The target is a polymerase nucleotidyl transferase domain-containing protein from Pyrodictium.

Target sequence: MGSEKDLESCIAGELGRAAKSIAVLLEAARRLTHASTLWETFEWQRAKRIIAQSIASCLCRILGCRVYMTDLHGGEPSTGLGDKDIDLIIDCPQGPNPSSLEGVAERLAAGMLRSLLGDSPYRVLGVPNIVEVHEASEFLFKKYLERGAPYVARLC

Starting minibinder sequence: DLKEEIEELKIYILRVAKRIKYLKKNGPKDKETEAEIERLEAQYHRSFEELFELEEKLEEEEAQ

Co-folded model of the target and the binder:
Amino acid sequence: MGSEKDLESCIAGELGRAAKSIAVLLEAARRLTHASTLWETFEWQRAKRIIAQSIASCLCRILGCRVYMTDLHGGEPSTGLGDKDIDLIIDCPQGPNPSSLEGVAERLAAGMLRSLLGDSPYRVLGVPNIVEVHEASEFLFKKYLERGAPYVARLC
Amino acid sequence: DLKEEIEELKIYILRVAKRIKYLKKNGPKDKETEAEIERLEAQYHRSFEELFELEEKLEEEEAQ
Repeated sequence: MGSEKDLESCIAGELGRAAKSIAVLLEAARRLTHASTLWETFEWQRAKRIIAQSIASCLCRILGCRVYMTDLHGGEPSTGLGDKDIDLIIDCPQGPNPSSLEGVAERLAAGMLRSLLGDSPYRVLGVPNIVEVHEASEFLFKKYLERGAPYVARLC
Repeated sequence: DLKEEIEELKIYILRVAKRIKYLKKNGPKDKETEAEIERLEAQYHRSFEELFELEEKLEEEEAQ
């Protein structure tokens, strides 16, 4: 209960501090592409990294997690500049259910993006979701072994 | 300069991404092609990590 509020407050704060940088990237991306394909820009890929780092820093600081990010397509063809969404892989000594964390992260990230875009981020960016969260054990079995470990970045 | 390095790296990443997409769509379905795709995907990810590092460095230099 208390640590959940601390985590949510931390993530909201980190995203708030990043919002100006993300707004600049989203504006640049809009000049380059049609709204339904904004996810296919370098600007969105950088924005994804910034959002992921904001979330990760809170997980590491508050829960002691190790957090990674990947751009593996679970068997789907590559779609250009990378994946549409953020795939976080977490290894927390004591922590919430990944599904619960995914919901908090999704709500906060989507809310910040909606504020910056003035419209649904799912429609404007052309993505079905912003953040997915996976346990490291599940990822190692399903994604690492099939695709290889070098496709992950340690965030913290 | 750093801005030039960033632009050159973006061009490189786009070329690698196009090659991966081409091989996945049109390449023969054999082990040699799968290995080439895996090599290119590793190059792609390493290059994006380098790009993010360069962009952070540029941001720091411009903030001083």

All structures and effects described here come from computational prediction, and no binding was measured.

In trial 1, the Lys21Ile/Glu56Asp variant is predicted to enhance affinity for the target. On the binder's first helix, Lys21 only grazes target Ser78, whereas Ile21 packs against Gly80 in the same target loop. On the second helix, Glu56 has no stable partner, whereas the shorter Asp56 forms a salt bridge with target Arg46. Either the nonpolar contact or the charge pair could account for the gain, since neither substitution is tested alone. Both are carried forward in the running best.

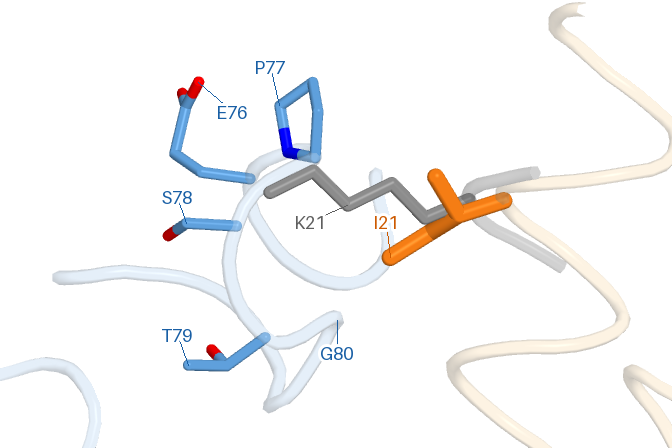
Lys21Ile beside target Pro77, Ser78 and Gly80, with the old side chain in gray, the new one in orange and target residues in blue. The close-ups each come from a single predicted structure, whose polar contacts are dashed; the text follows the consensus of the predictions, so the two can differ.

For trial 2, Ala17Leu, the computed result is tighter binding than the running best. Ala17, on the binder's first helix, packs against target Gly80, while Leu17 makes only glancing contact with Ser78, Gly80 and Leu81. Binder Leu14 also loses its packing on target Leu81, and binder Tyr44 loses hydrogen bonds to the backbone of target Gly80 and Gly82. A larger nonpolar side chain may cover this loop better, but the contacts do not explain the improvement. Leu17 is retained.

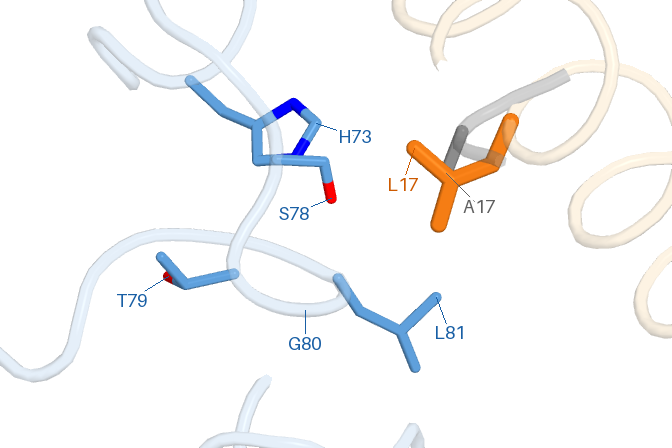
Ala17Leu with target Ser78, Gly80 and Leu81.

In trial 3, Phe52Gln looks like neither a better nor a worse binder than the running best in the prediction. Phe52, on the binder's second helix, lies against target Gln45, Arg46 and Arg49. Gln52 still packs on Arg49 and hydrogen bonds to Arg46 through both its side chain and its backbone. Elsewhere, binder Leu17 settles onto target Gly80 and Leu81 and binder Ile20 onto target Pro77, while binder Phe48 leaves target Leu81 and binder Glu55 loses its salt bridge with Arg46. These gains and losses appear to cancel, and Phe52 stays.

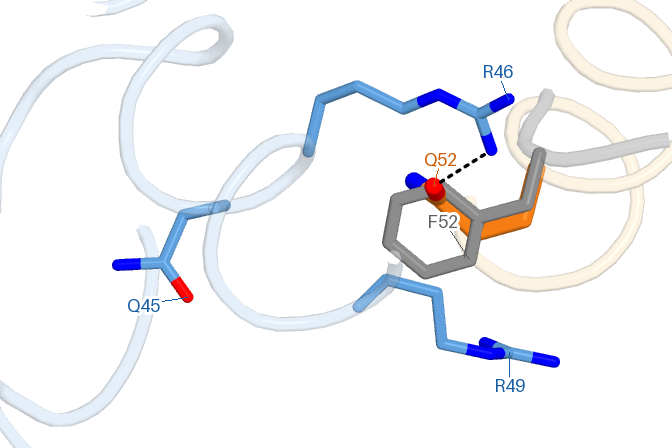
Phe52Gln with target Gln45, Arg46 and Arg49.

In trial 4, Lys10Glu/Glu49Ala is predicted to reduce affinity sharply. In the running best, binder Lys10 packs on target Phe42, and binder Glu49 forms a salt bridge with target Arg49. The variant cannot be placed on the target with confidence, so its contacts are unknown. Glu10 would put a negative charge near target Glu43, and Ala49 cannot pair with an arginine. Either could be responsible, and both substitutions are discarded.

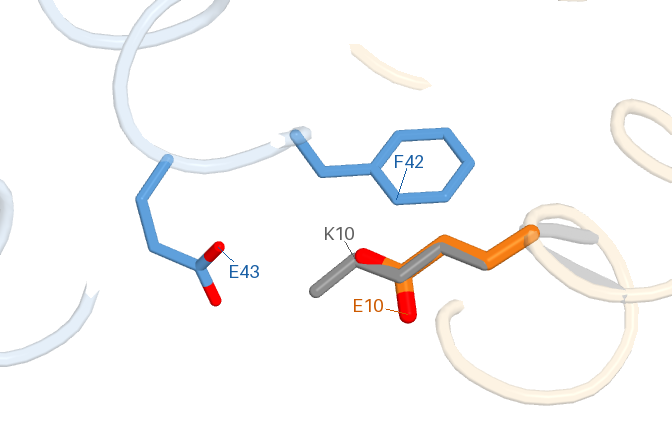
Lys10Glu near target Phe42 and Glu43, with the variant superimposed on the earlier design's pose.

Computed for trial 5, Tyr44Lys, is stronger binding to the target. By this stage Tyr44, on the binder's second helix, packs on target His73 and hydrogen bonds to the backbone of target Leu81. Lys44 instead hydrogen bonds to the backbone of Ser78 and Gly80. Binder Leu17 now packs on target Gly80 and Leu81, and binder Glu41 on target Pro77. A flexible side chain ending in an amino group is well suited to reaching backbone carbonyls, and it may let the loop sit closer to both helices. Lys44 joins the running best.

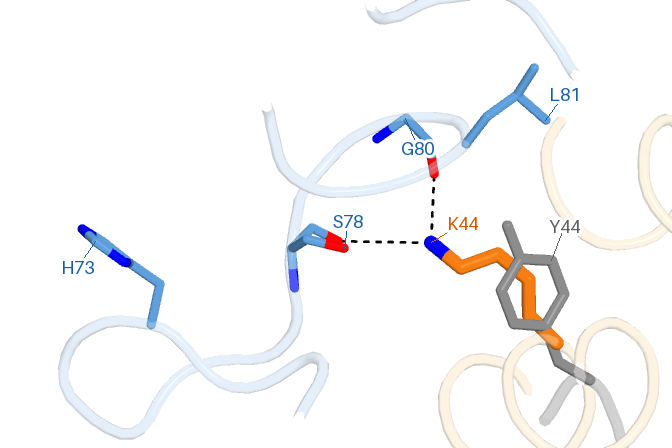
Tyr44Lys with target His73, Ser78, Gly80 and Leu81.

In trial 6, the Leu17Ser/Ala42Leu variant is modelled to bind about as well as the running best. Binder Ser17 trades the leucine's packing on target Gly80 and Leu81 for a hydrogen bond to the Gly80 backbone. Binder Leu42 packs on target Pro150, as Ala42 does, but the backbone hydrogen bonds from binder positions 38 and 42 to target Tyr151 disappear. The new polar contact may compensate for the lost packing, although the two substitutions could also be masking each other's effects. Neither is kept.

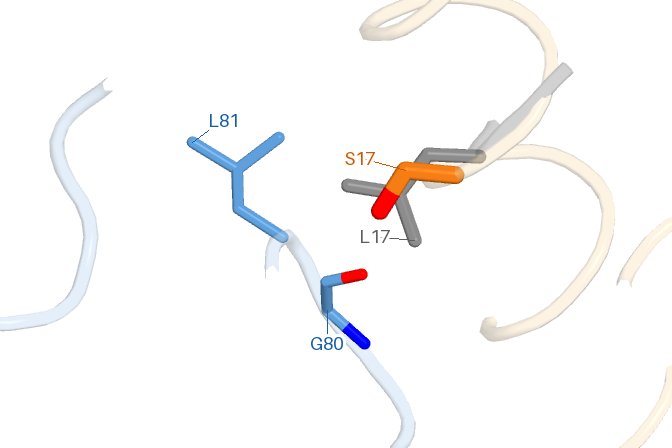
Leu17Ser with target Gly80 and Leu81.

In trial 7, Ile13Phe strongly lowers the predicted affinity. Ile13, on the binder's first helix, packs against target Phe42 together with binder Lys10, Leu14, Phe48 and Leu51. The variant yields no reliable model of the complex. Phenylalanine preserves the nonpolar character, so its bulk and flat shape are the likely problem in this closely packed cluster. Ile13 remains.

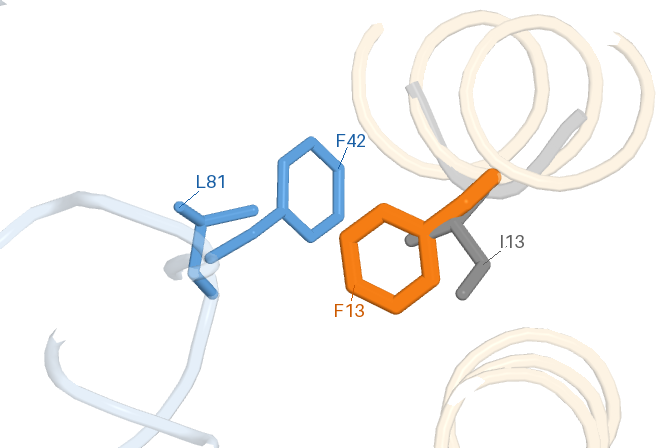
Ile13Phe with target Phe42 and Leu81.

For trial 8, Leu14Val/Phe48Pro, the calculation gives much weaker binding. Binder Leu14 contacts target Phe42, and binder Phe48 spans target Phe42, Gln45 and Leu81. No dependable binding arrangement emerges for the variant. Both substitutions remove nonpolar surface from the center of the interface, and proline, which lacks a backbone NH, may also distort the second helix. Their shares of the loss cannot be separated, and the running best is unchanged.

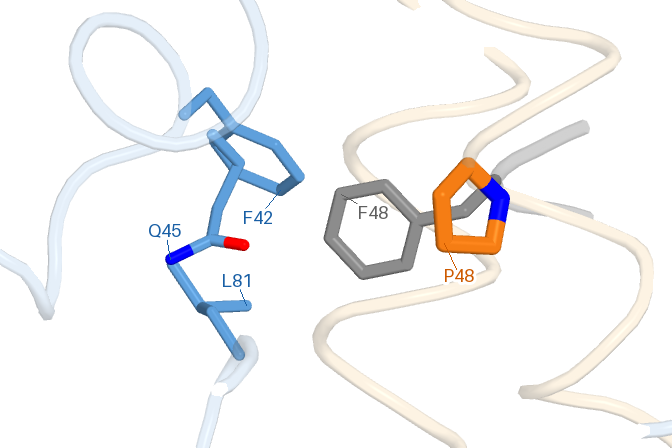
Phe48Pro near target Phe42, Gln45 and Leu81, with the variant overlaid on the earlier design's pose.

In trial 9, Glu38Leu looks equivalent to the running best in predicted binding. Glu38, early in the binder's second helix, forms a salt bridge with target Arg147 and a hydrogen bond from its own backbone to target Tyr151. Leu38 gives up the salt bridge and keeps the backbone interaction. The charge pair thus seems to contribute little, perhaps because water competes for it at the edge of the interface. The substitution is not adopted.

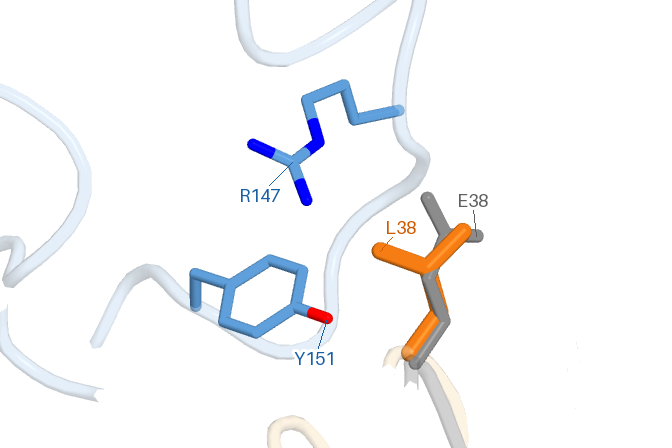
Glu38Leu with target Arg147 and Tyr151.

In trial 10, Glu55Leu is an affinity-reducing change in the model. Binder Glu55 both packs on target Arg46 and forms a salt bridge with it, whereas Leu55 keeps only the packing. Binder Lys10 gains a salt bridge with target Glu43, and binder Glu59 packs on target Ser21. At the other end of the interface, however, binder Glu38 and Glu41 lose their contacts with target Tyr151, and binder Ala42 leaves target Pro150. The charge pair may therefore help to set the position of the whole second helix. Glu55 is preserved.

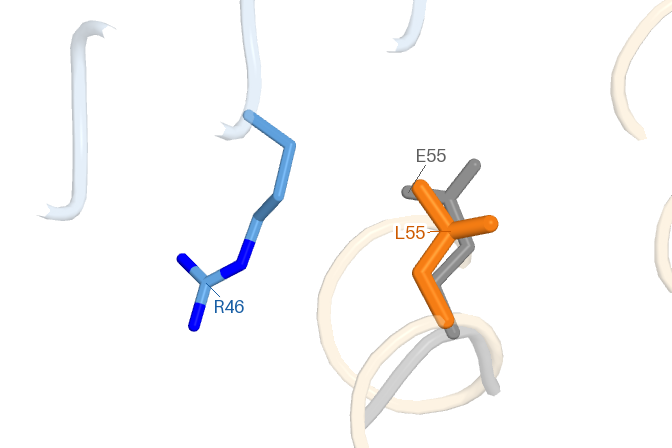
Glu55Leu beside target Arg46, with the previous binder superimposed on the new pose.

Trial 11, Glu38Ile, leaves computed binding essentially unaltered. Like leucine, isoleucine at this binder position loses the salt bridge with target Arg147 while the backbone hydrogen bond to target Tyr151 persists. This supports the inference that the side chain here matters little. The running best keeps Glu38.

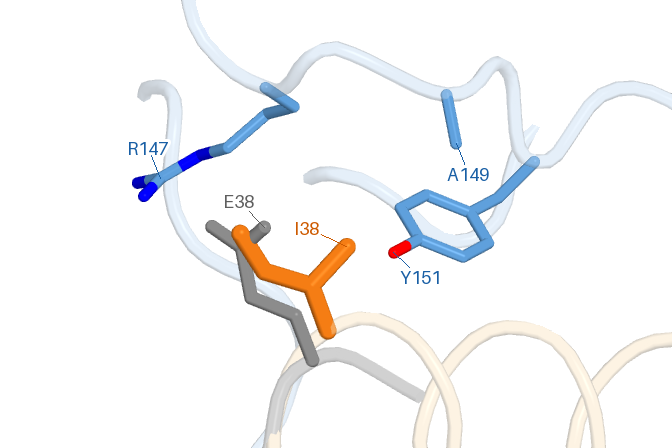
Glu38Ile with target Arg147, Ala149 and Tyr151.

In trial 12, the Lys10Arg variant is expected to bind no better and no worse than the running best. Binder Arg10 packs on target Phe42, as the lysine does, and adds a salt bridge with target Glu43. Both residues offer an aliphatic stem and a positive tip, which may be all the site requires. The added salt bridge brings no evident benefit, and Lys10 stays.

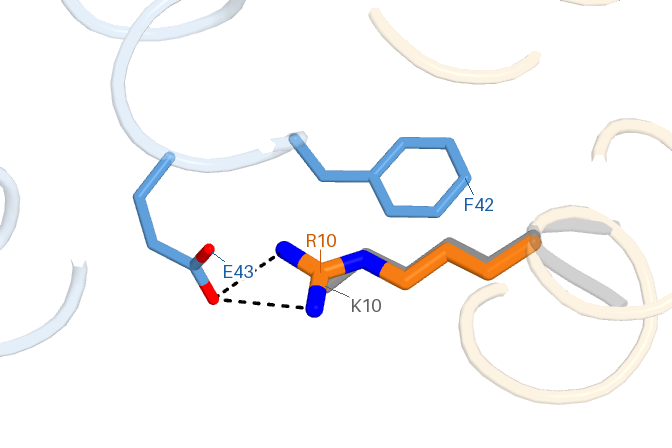
Lys10Arg with target Phe42 and Glu43.

In trial 13, Ile13Asn causes a large drop in predicted affinity. Binder Ile13 rests on target Phe42, and with asparagine in its place the complex can no longer be modelled confidently. A small polar amide is probably a poor partner for the aromatic ring. Together with Ile13Phe, this suggests that the position needs both nonpolar character and a close steric fit. The variant is dropped.

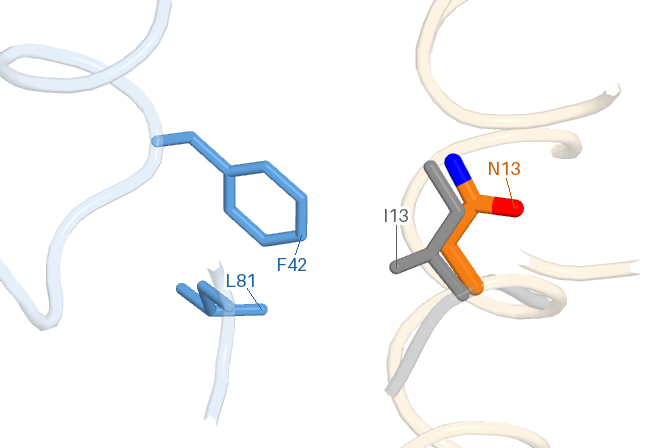
Ile13Asn near target Phe42 and Leu81, with the variant placed on the earlier design's pose.

Computed for trial 14, Phe48Val, is far weaker binding. Where binder Phe48 packs on target Phe42, Gln45 and Leu81, Val48 makes only marginal contact with Leu81. Valine is nonpolar but appears too short to fill the space between the target's helix and loop. Losing the ring is thus sufficient for a large predicted penalty, without proline or a change at binder Leu14. Phe48 is retained.

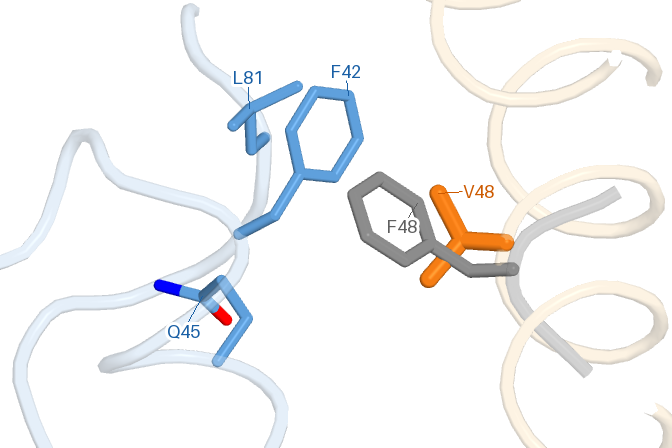
Phe48Val with target Phe42, Gln45 and Leu81.

In trial 15, Lys10Leu looks like a much poorer binder than the running best in the prediction. Leucine might seem a natural replacement for binder Lys10 against target Phe42, yet the variant has no well-defined placement on the target. Arginine is tolerated here, while leucine and the glutamate-containing double variant are not. A long, positively charged side chain near target Glu43 therefore seems important, even though Lys10 forms no steady salt bridge in the running best. Leu10 is not carried forward.

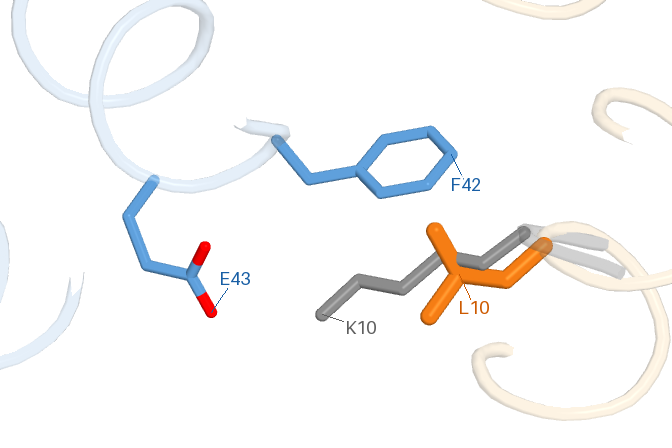
Lys10Leu near target Phe42 and Glu43, with the variant overlaid on the earlier design's pose.

In trial 16, Lys44Asn is predicted to reduce affinity greatly. Binder Lys44 hydrogen bonds to the backbone of target Ser78 and Gly80, whereas Asn44 makes no lasting contact with the target. Binder Glu41 also loses its packing on target Pro77 and Tyr151. Asparagine can donate hydrogen bonds but is probably too short to reach the loop, which both tyrosine and lysine do. Lys44 remains.

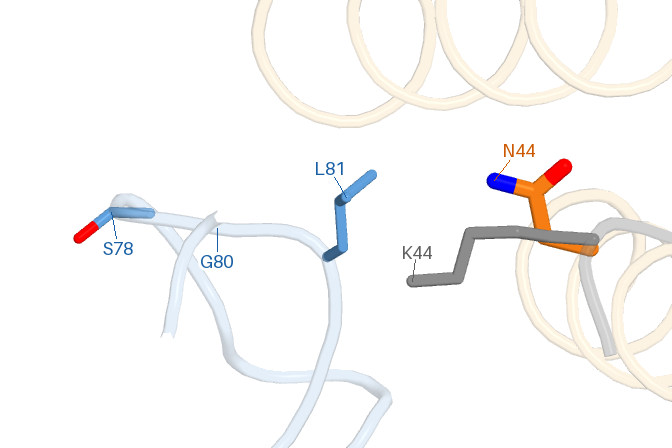
Lys44Asn with target Ser78, Gly80 and Leu81.

The best design overall is the Ala17Leu/Lys21Ile/Tyr44Lys/Glu56Asp variant obtained in trial 5. It is predicted to bind far better than the starting design, with a confidently modelled interface.

Final sequence: DLKEEIEELKIYILRVLKRIIYLKKNGPKDKETEAEIERLEAQKHRSFEELFELEDKLEEEEAQ

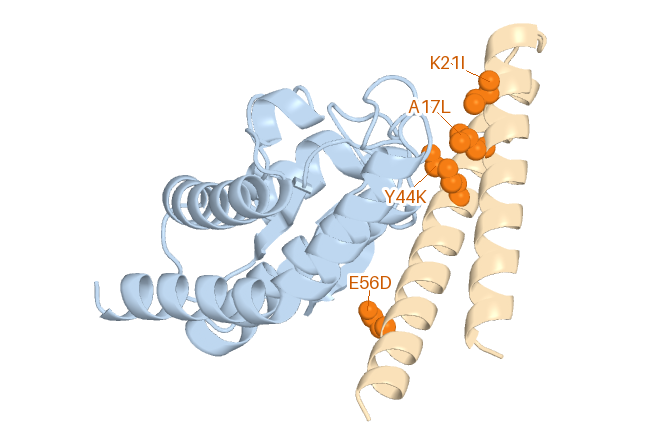
The final complex, with the target in pale blue, the binder in pale orange and the side chains that differ from the start as orange spheres.

The predictions favor a binder that fits closely around target Phe42, with a medium-sized aliphatic residue at position 13, a large aromatic ring at 48 and a long, basic side chain at 10. Binder Leu14 and Leu51 complete this cluster, although neither is varied alone. At the target loop from Ser78 to Leu81, they favor a long hydrogen-bond donor at binder position 44, lysine being the best tried, and leucine over alanine at 17.

Target Arg46 is met by binder Glu55, Asp56 and Glu59, with the clearest evidence for an acidic residue at 55, and target Arg49 by binder Glu49. Binder Glu41, Ala42 and His45 cover the target loop at Pro150 and Tyr151. Binder position 38 tolerates aliphatic residues and position 52 tolerates glutamine, without predicted gain. The changes to avoid are a bulky or polar residue at 13, a small one at 48, a short one at 44, and removal of the charge at 10 or 55.